# Fitting a helical minibinder to a DUF2203 protein

The site on this DUF2203 family protein from Nitrospirales poses a problem of mixed chemistry. Its helices expose hydrophobic side chains among small alanines, serines and glycines, with charges of both signs and a short strand nearby. A binder has to cover the greasy parts without stranding the polar ones.

Target sequence: MEERRFFTIAEASSVIPVLEEHFEKIRKEQVVIVSDRDEIKKASSKADLGGGSTCGSRYIQALEQISHHIDQIHEDGVVVKDLETGLCDFPHMMDGRLVYLCWKLGEPDIRWWHETDAGFAGRQPLRNEQGEDR

Starting binder, 92 residues: NKKKIKLKEFMKETTKDLVEALKEIEEKAKNLSEEVQELIEAAIDIIEELKELVKNLDDDDDDNYVEIRVFKLMIKVVKLIFEVIAKLKKKQ

In silico complex, binder last:
């Protein structure tokens, strides 16, 4: 995908509840894939025997659900930078140049930005006069 | 407290599990049908790409496309392996 949606701070803030819902479902499925990791080895070791392919189905469904939620986040124009921490970047135009608004799962609002080459470690606080967030 | 295997470690370990699973299937599944052989060959091709990409999972880059590509390729191999196993059980 080459589309590049730009977010205002308000638009990015409005997406946070949707992102939280996606990550909640991702976390739930992560528990399943970690719990069922042995399904791969169990299946291969018993290829000639009758066995429960049902457990394999749960494992595959969990993987596909995680992939689906990632795809939904990307379709909204949000960049997932780190699935483990829920770190997301939003393309944003600041003073005529592209930057990223930065949000991590658990943070209450959009408070940070960084240059496109800086990443999470280089993120800076948004500095706004009251009532000028656009 | 959600501790946790890191997702990148999970993908590295799962890739190793997939390599081992495919080797075990090849050892056990002599006289494979042409259909099953094609599925195994598809899995091998994807595993070769996956093994290369996994080496770069810990690289810091601005876009985390490698992580997501590894994850999606891993899903493809998992599905192929379970499909192979299902077809072995049905064909006796």
């Amino acid at each position: 995908m080459e589309e590049r949606r730009f977010f205002t701070i308000a638009e990015a803030s409005s997406v946070i509840p949707v992102l939280e819902e996606h990550f909640e479902k991702i976390r739930k499925e992560q528990v399943v894939i970690v719990s069922d990791r042995d399904e791969i080895k169990k299946a291969s070791s018993k290829a000639d025997l009758g066995g429960g392919s049902t457990c394999g189905s749960r494992y595959i469904q969990a993987l596909e659900q995680i992939s689906h939620h990632i795809d939904q986040i990307h379709e909204d124009g949000v960049v997932v930078k780190d699935l483990e921490t829920g770190l997301c970047d939003f393309p944003h135009m600041m003073d005529g140049r592209l930057v990223y608004l930065c949000w991590k799962l658990g943070e209450p609002d959009i408070r940070w930005w960084h240059e496109t080459d800086a990443g999470f470690a280089g993120r800076q606080p948004l500095r706004n006069e009251q009532g000028e967030d656009r | 407290n959600k501790k946790k295997i890191k997702l990148k470690e999970f993908m590295k370990e799962t890739t190793k599990d997939l390599v081992e699973a495919l080797k075990e299937i090849e050892e056990k599944a002599k006289n494979l049908s042409e259909e099953v052989q094609e599925l195994i060959e598809a899995a091998i091709d994807i595993i070769e790409e996956l093994k290369e990409l996994v080496k770069n999972l810990d690289d810091d880059d601005d876009d985390n496309y490698v992580e997501i590509r590894v994850f999606k390729l891993m899903i493809k191999v998992v599905k192929l392996i379970f499909e192979v196993i299902a077809k072995l059980k049905k064909k006796q």

The structures are all models, and every statement about binding is a prediction drawn from them, with nothing measured.

At the start, the binder's first helix runs past target R37, I40 and S44, while its third lies along target I60, L63 and I70. Each step makes several swaps in the best design so far and is judged against it.

## The helical face

Were the binder to take on K4V, L7T, I25L and I85M, the predicted result would be a loss of binding. Binder M85 extends from target A43 to A47, and L25 keeps the contact with target S44. But T7 trades the packing on target L83 for E84 and a hydrogen bond to Q30, and binder F82 leaves target I40. Those lost hydrophobic contacts may outweigh the methionine's reach.

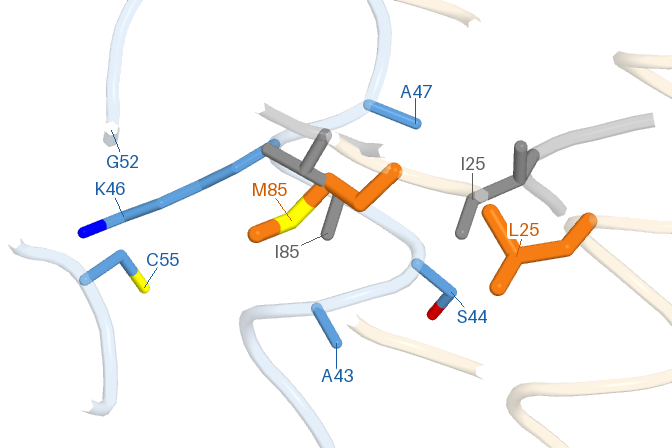
Binder I85M and I25L near target A43, S44 and A47, with old side chains gray, new ones orange and target residues blue. Here and below, any dashes link polar atoms that lie close in one sampled model; the text counts only contacts that most of the models share.

In this binder, L18G, D61R, F71L and K79V are predicted to reduce binding. The F71 ring lay across target L63, I66 and S67, whereas leucine only grazes the surface. Binder G18 all but lets go of target I40, and V79 cannot keep the salt bridge to target E64. Any of these could account for the decline.

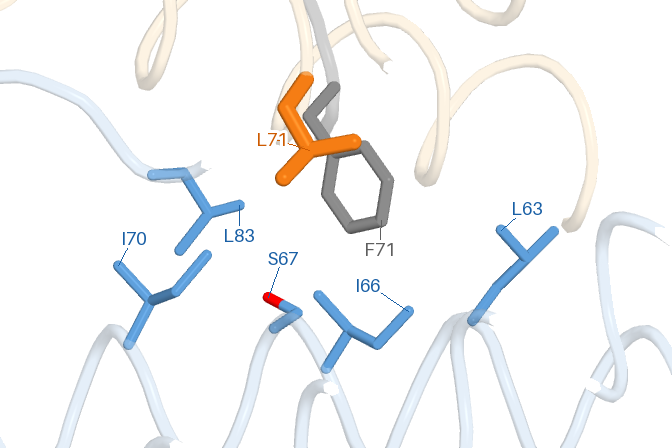
Binder F71L beside target L63, I66, S67, I70 and L83.

The E13D, I25D, I68M, K89R variant probably binds less strongly in the model. It gains a salt bridge from D13 to target R37 and hydrogen bonds from D25 to target S44 and from R89 to the target's G51 backbone. Meanwhile binder E24 loses S44, and position 68 loses target H74. The new polar contacts may not repay the cost of stripping water from charged groups.

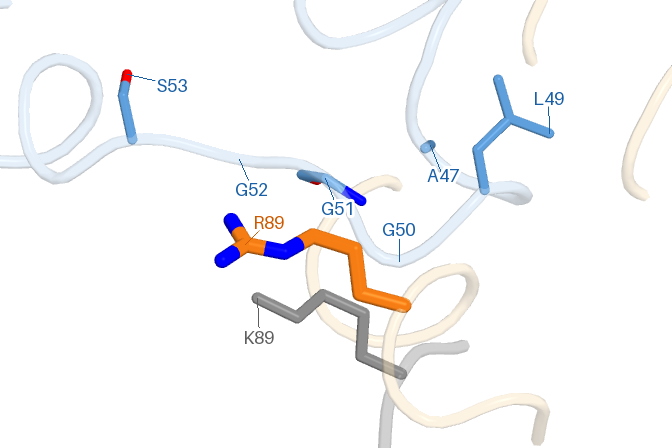
Binder K89R by target A47 and the loop from L49 to S53.

With K6S, K28L, I68V and K72E, the expected result is a large loss of binding. Binder K72 hydrogen-bonded to target S67 and paired with D71; glutamate instead puts like charges together, a plausible culprit. L28 packs on target K46 and L49 but gives up the hydrogen bond to the S45 backbone, and the shorter V68 loses target H74.

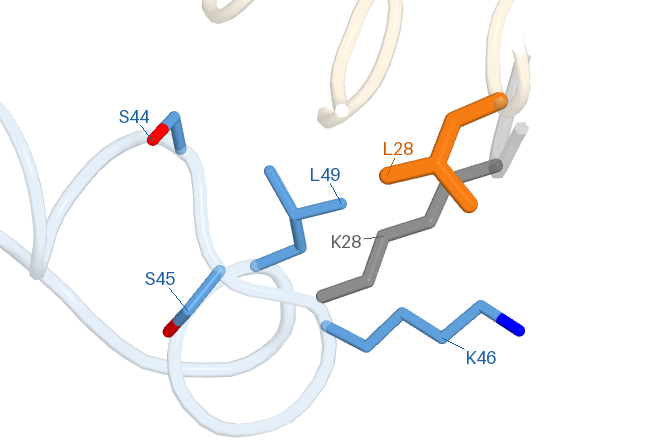
Binder K28L near target S44, S45, K46 and L49.

## The strand and the neighboring helices

Together, D62L, E67Y and F71H reduce predicted binding. Y67 removes a negative charge near target D82 but finds no stable partner, and L62 replaces a backbone hydrogen bond to target K81 with packing. H71 keeps target I66 and S67 yet loses L63, suggesting that a smaller, polar ring covers this patch poorly.

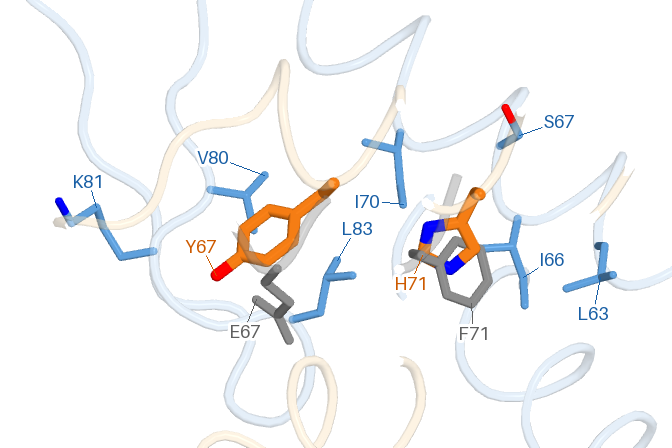
Binder F71H and E67Y with target L63, I66, S67, I70 and K81.

The A21M, N64V, R69E, L88I variant is predicted to bind more strongly, and it becomes the best design so far. The binder shifts on the target. Where N64 touched only target K81, valine packs on H74, V80 and K81, and its backbone hydrogen-bonds to that of V80. M21 packs on target I40 and S44, which alanine scarcely reached, and I88 adds target D48 to A47. Broader packing plausibly outweighs E69's proximity to target D71, though no swap can be credited alone.

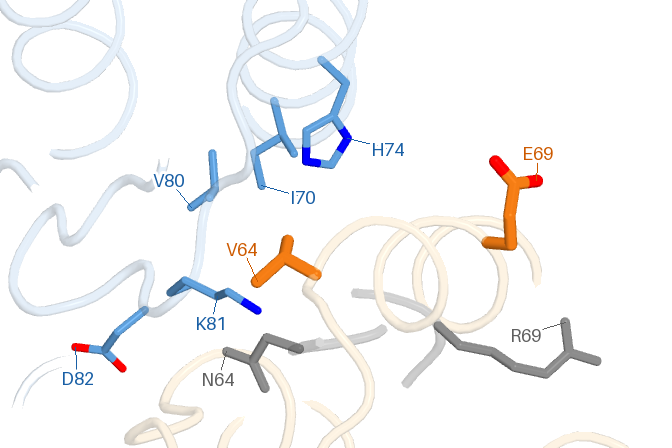
Binder N64V and R69E near target H74, V80, K81 and D82.

Adding M21F, E24A, F82M and I88L would bring a large predicted loss of binding. The binder moves again. F82 spanned target I40, A43 and G56, but methionine retains only G56. A24 forfeits the hydrogen bonds to target S44 and S45, L88 comes away from the target, and F21 trades target S44 for K41. Much of the cover on this target helix seems to go at once.

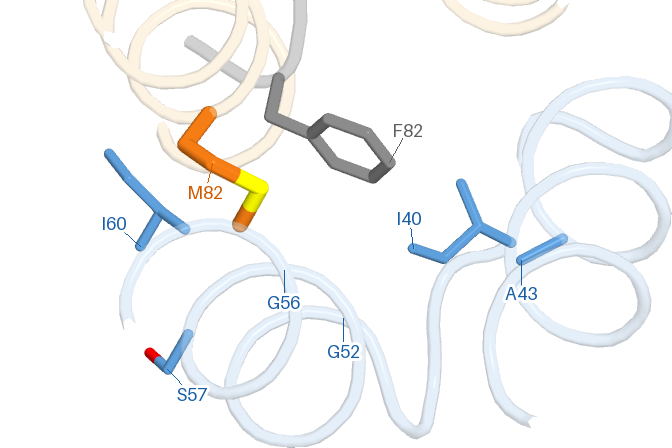
Binder F82M among target I40, A43, G56 and I60.

In this binder, V64N, I68L, F82L and K89H sharply reduce predicted binding. N64 still hydrogen-bonds to the target's V80 backbone but loses H74 and K81, and L68 loses target S67. L82 reaches target G56 and I60 while leaving I40 and A43. H89's new hydrogen bonds to the target backbone at A47 and D48 apparently cannot make up for this.

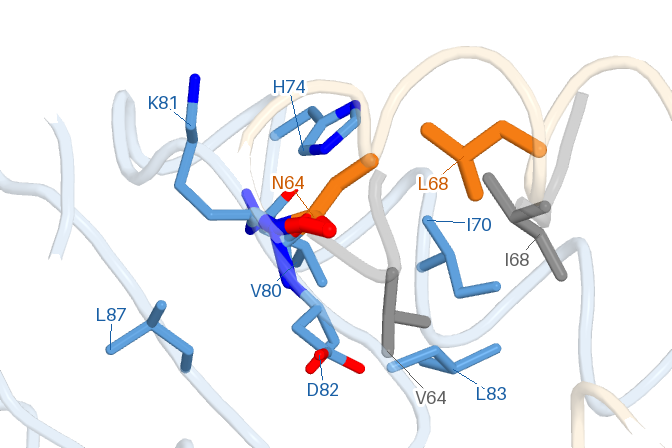
Binder V64N and I68L near target I70, H74, V80 and K81, with the old binder laid onto the new pose.

The N1D, E24I, I68L, F71V variant probably binds far less strongly, according to the model. Residue 1 has no lasting contact either way. In a shifted pose, I24 loses the hydrogen bonds to target S44 and S45, and L68 trades target S67 for D71. V71 falls short of target L63, which binder F10 also leaves, so uncovering that leucine may be the main cost.

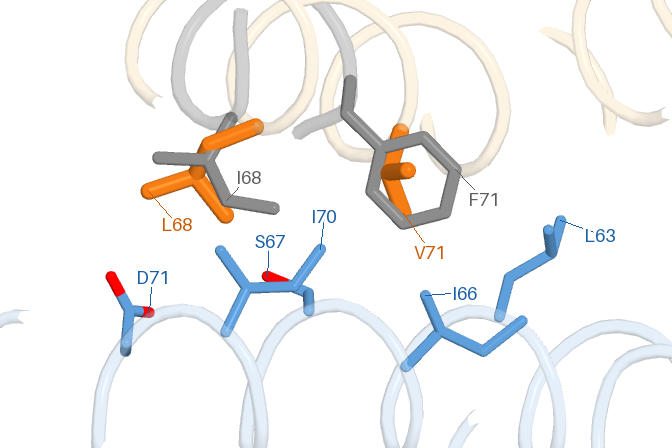
Binder I68L and F71V against target L63, I66, S67, I70 and D71.

## Around target S44 and the glycine-rich loop

Were the binder to take on K6R, L7F, M21A and Q92F, predicted binding would be about unchanged, so the best design so far stands. R6, F7 and F92 keep their predecessors' partners, target E84, L83 and D48. A21 nearly loses target I40 and S44, but binder L18 picks up I40, perhaps compensating. The methionine looks dispensable, at least in this company.

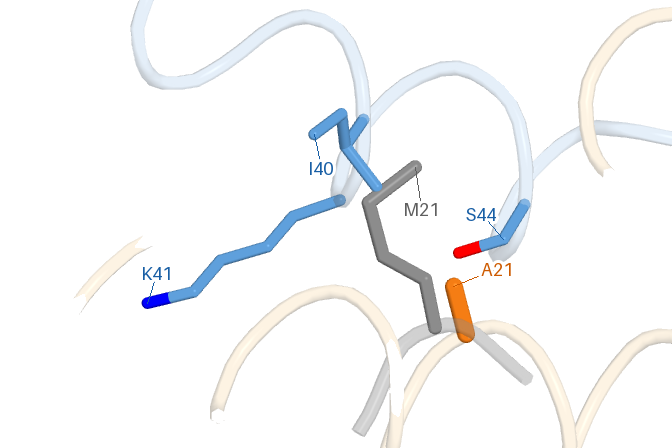
Binder M21A facing target I40, K41 and S44.

The swaps K6T, E24I, I46L and Q92N leave predicted binding much the same and are not kept. T6 stays on target E84, position 46 remains off the interface, and N92 loses target D48. I24 gives up the hydrogen bonds to target S44 and S45. Either these matter little, or new contacts offset them, such as the salt bridge from binder D17 to target K41.

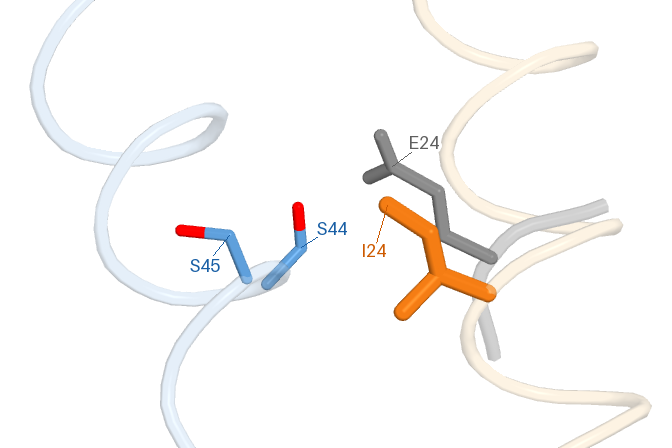
Binder E24I beside target S44 and S45.

The K4E, M21H, I75T, K89E variant is expected to bind far less strongly. E89 leaves target A47 to hydrogen-bond along the loop from G51 to S53, and H21 hydrogen-bonds to target S44. T75 keeps target L63 but loses E64, while binder F10 loses L63. Putting polar groups where I75 and M21 offered hydrocarbon may cost more than the new bonds return.

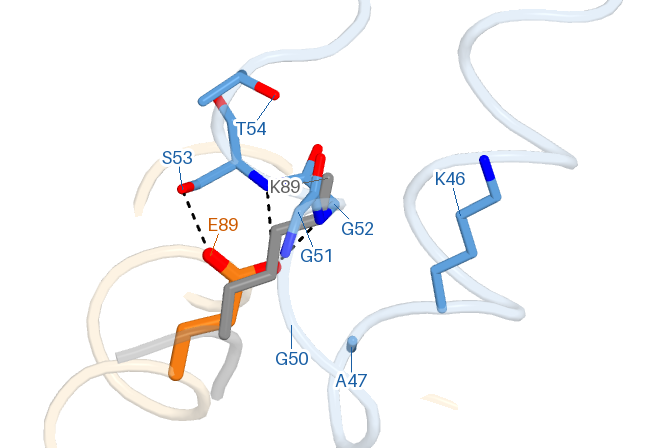
Binder K89E along target A47 and the loop from G50 to T54.

## From target H74 to G56

With I5R, E24H, Y65R and I68R, the model gives a large loss of binding. R5 forms a salt bridge with target E84, and R68 with target D71 and E75. However, the pose shifts: position 68 abandons target S67 and I70, R65 loses target H74, and H24 loses its hydrogen bonds. Exposed ion pairs seem a poor substitute for that packing.

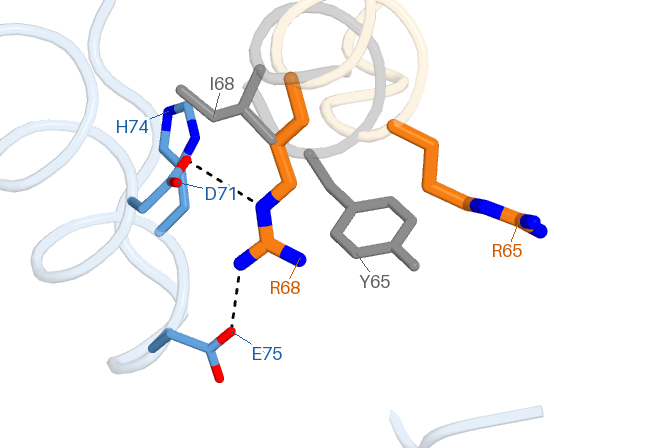
Binder I68R and Y65R near target D71, H74 and E75, with the old binder laid onto the new pose.

In this binder, K4Q, I68E and I85F greatly reduce predicted binding, again with a shift. Q4 picks up target T85. E68 hydrogen-bonds to target H74 but leaves I70 and sits against the like-charged D71. F85 keeps target A43 and S44 while losing A47. With either charge at position 68 faring badly, the lost hydrophobic contact is a likely common factor.

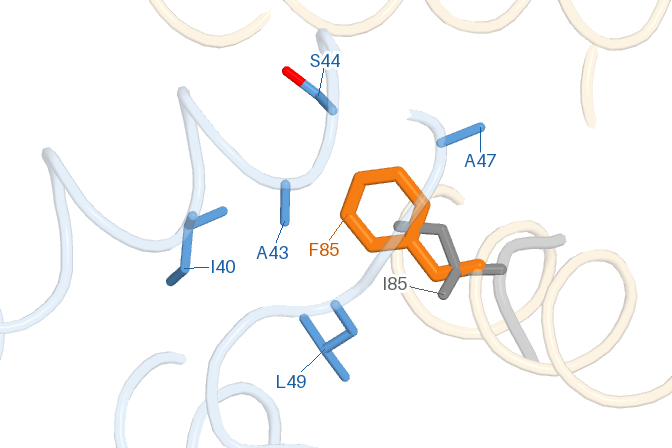
Binder I85F near target A43, S44 and A47.

The K3Y, Y65F, F71L, F82V variant probably binds far less strongly, as computed. Y3 hardly meets the target, F65 loses target H74, and L71 loses target L63. V82 touches target I60 in place of I40, A43 and G56. Shrinking both rings likely leaves the hydrophobic face underfilled.

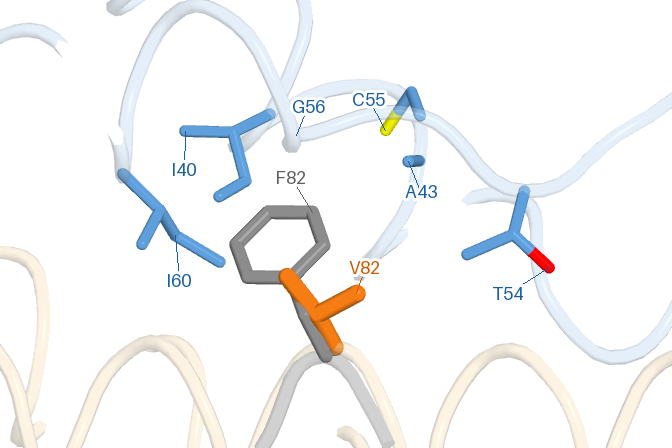
Binder F82V with target I40, A43, G56 and I60.

Taking on K4R, D63P, Y65H and F82Y would cause a large loss in predicted binding. Y82 keeps the phenylalanine's contacts with target I40, A43 and G56, so these offer no explanation, though its hydroxyl could be costly to bury. Elsewhere, R4 approaches the like-charged target R27, P63 loses target V79, and H65 loses target H74.

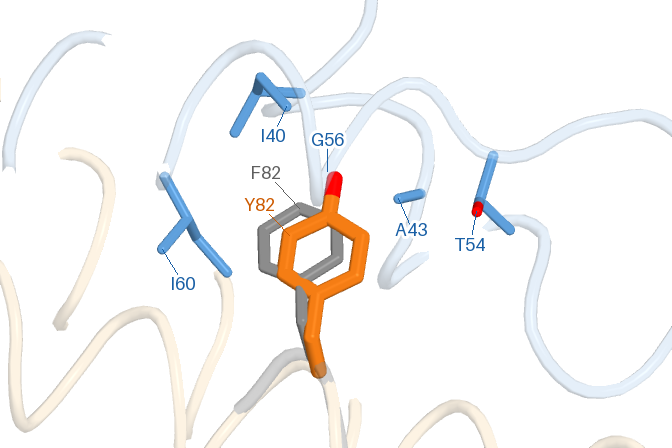
Binder F82Y with target I40, A43, G56 and I60.

## The two helical contact strips

In this binder, K6T, I25L and I68L are predicted to boost binding, and all are carried forward. Each keeps its target partners: E84 for T6, S44 for L25, and S67 and I70 for L68. Nearby, binder L7 gains a backbone hydrogen bond to target E84, F10 adds target Y59, and E13 regains target R37. A subtle improvement in fit may be responsible. Each swap appeared earlier in a variant that made no gain, so the accompanying changes matter.

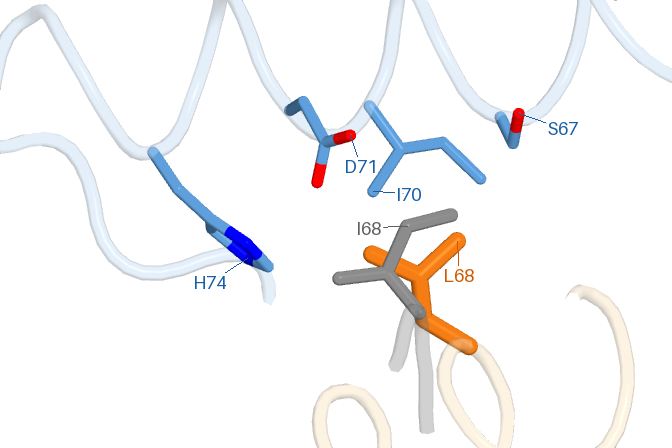
Binder I68L beside target S67, I70, D71 and H74.

The M21I, I75T, Q92N variant is predicted to bind less strongly. I21 keeps target I40 and K41 but loses S44, while N92 adds a hydrogen bond to the target's D48 backbone. T75 comes off target L63, and binder F10 loses both L63 and Y59, which again points to thinner hydrophobic cover.

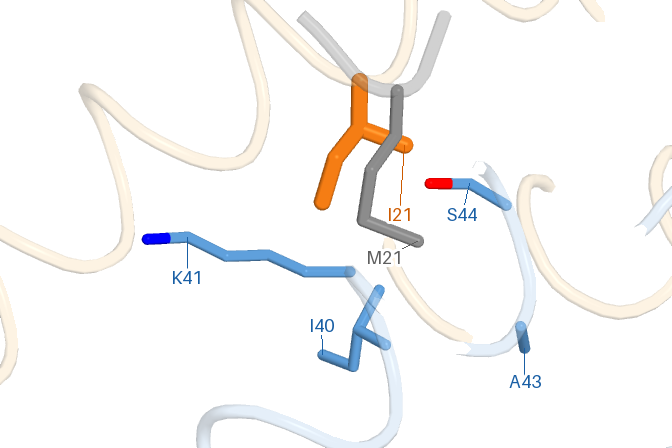
Binder M21I facing target I40, K41, A43 and S44.

Were the binder to take on F71H, I88N and K89L, the result would be a large predicted loss of binding. H71 keeps target L63, I66 and S67 and even hydrogen-bonds to the L63 backbone, so any penalty there may come from polarity. N88 barely reaches target A47 and D48, and L89 moves from A47 to G51, leaving that end of the helix loosely covered.

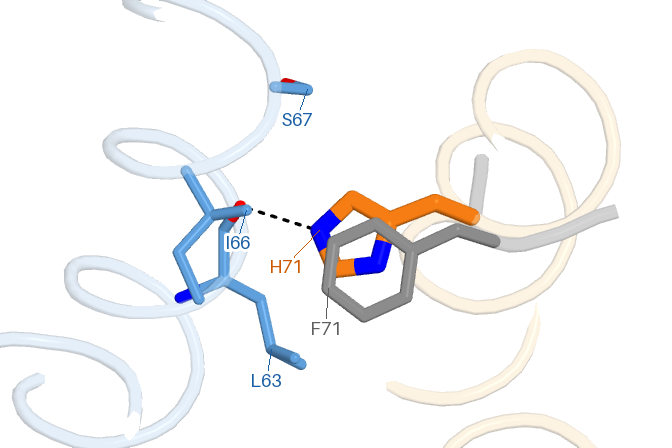
Binder F71H against target L63, I66 and S67.

## What the site asks of a binder

The best design overall carries A21M, N64V, R69E and L88I, followed by K6T, I25L and I68L. It is predicted to bind far more strongly than the start, with a confidently modelled interface.

Final sequence: NKKKITLKEFMKETTKDLVEMLKELEEKAKNLSEEVQELIEAAIDIIEELKELVKNLDDDDDDVYVELEVFKLMIKVVKLIFEVIAKIKKKQ

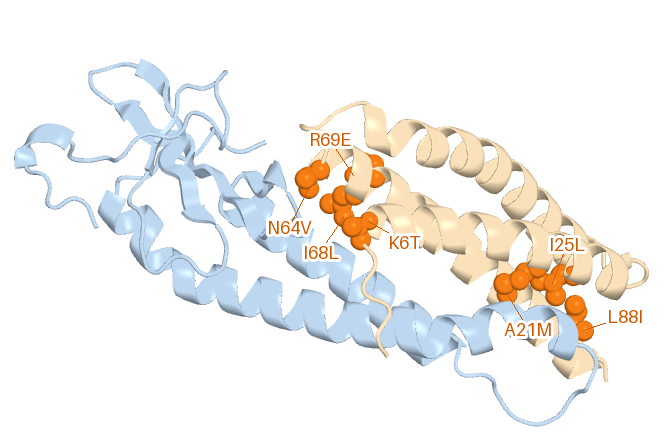
The final complex, target pale blue and binder pale orange, with side chains that differ from the start as orange spheres.

The predictions favor a continuous hydrophobic stripe on the binder's third helix. F71 covers target L63, I66 and S67, and F82 covers I40, A43, G56 and I60. Every variant replacing either ring fares worse, although always alongside other swaps. Binder I75 and V78, with F10 from the first helix, complete the cover of target L63. Aliphatic side chains suit binder position 68 against target I70, position 64 against the strand, and positions 85 and 88 around target A47.

At the rim, the favored design keeps complementary charges: binder E13 and D17 with target R37, K28 with target D48, K72 with target D71, and K79 with target E64. It also retains Y65 on target H74 and K89 on target A47. Binder positions 6, 21 and 24 appear more forgiving.

The predictions argue against shrinking the phenylalanines or making them polar, against charge at binder position 68 or an acid at 72, and against trading hydrophobic packing for extra hydrogen bonds or salt bridges.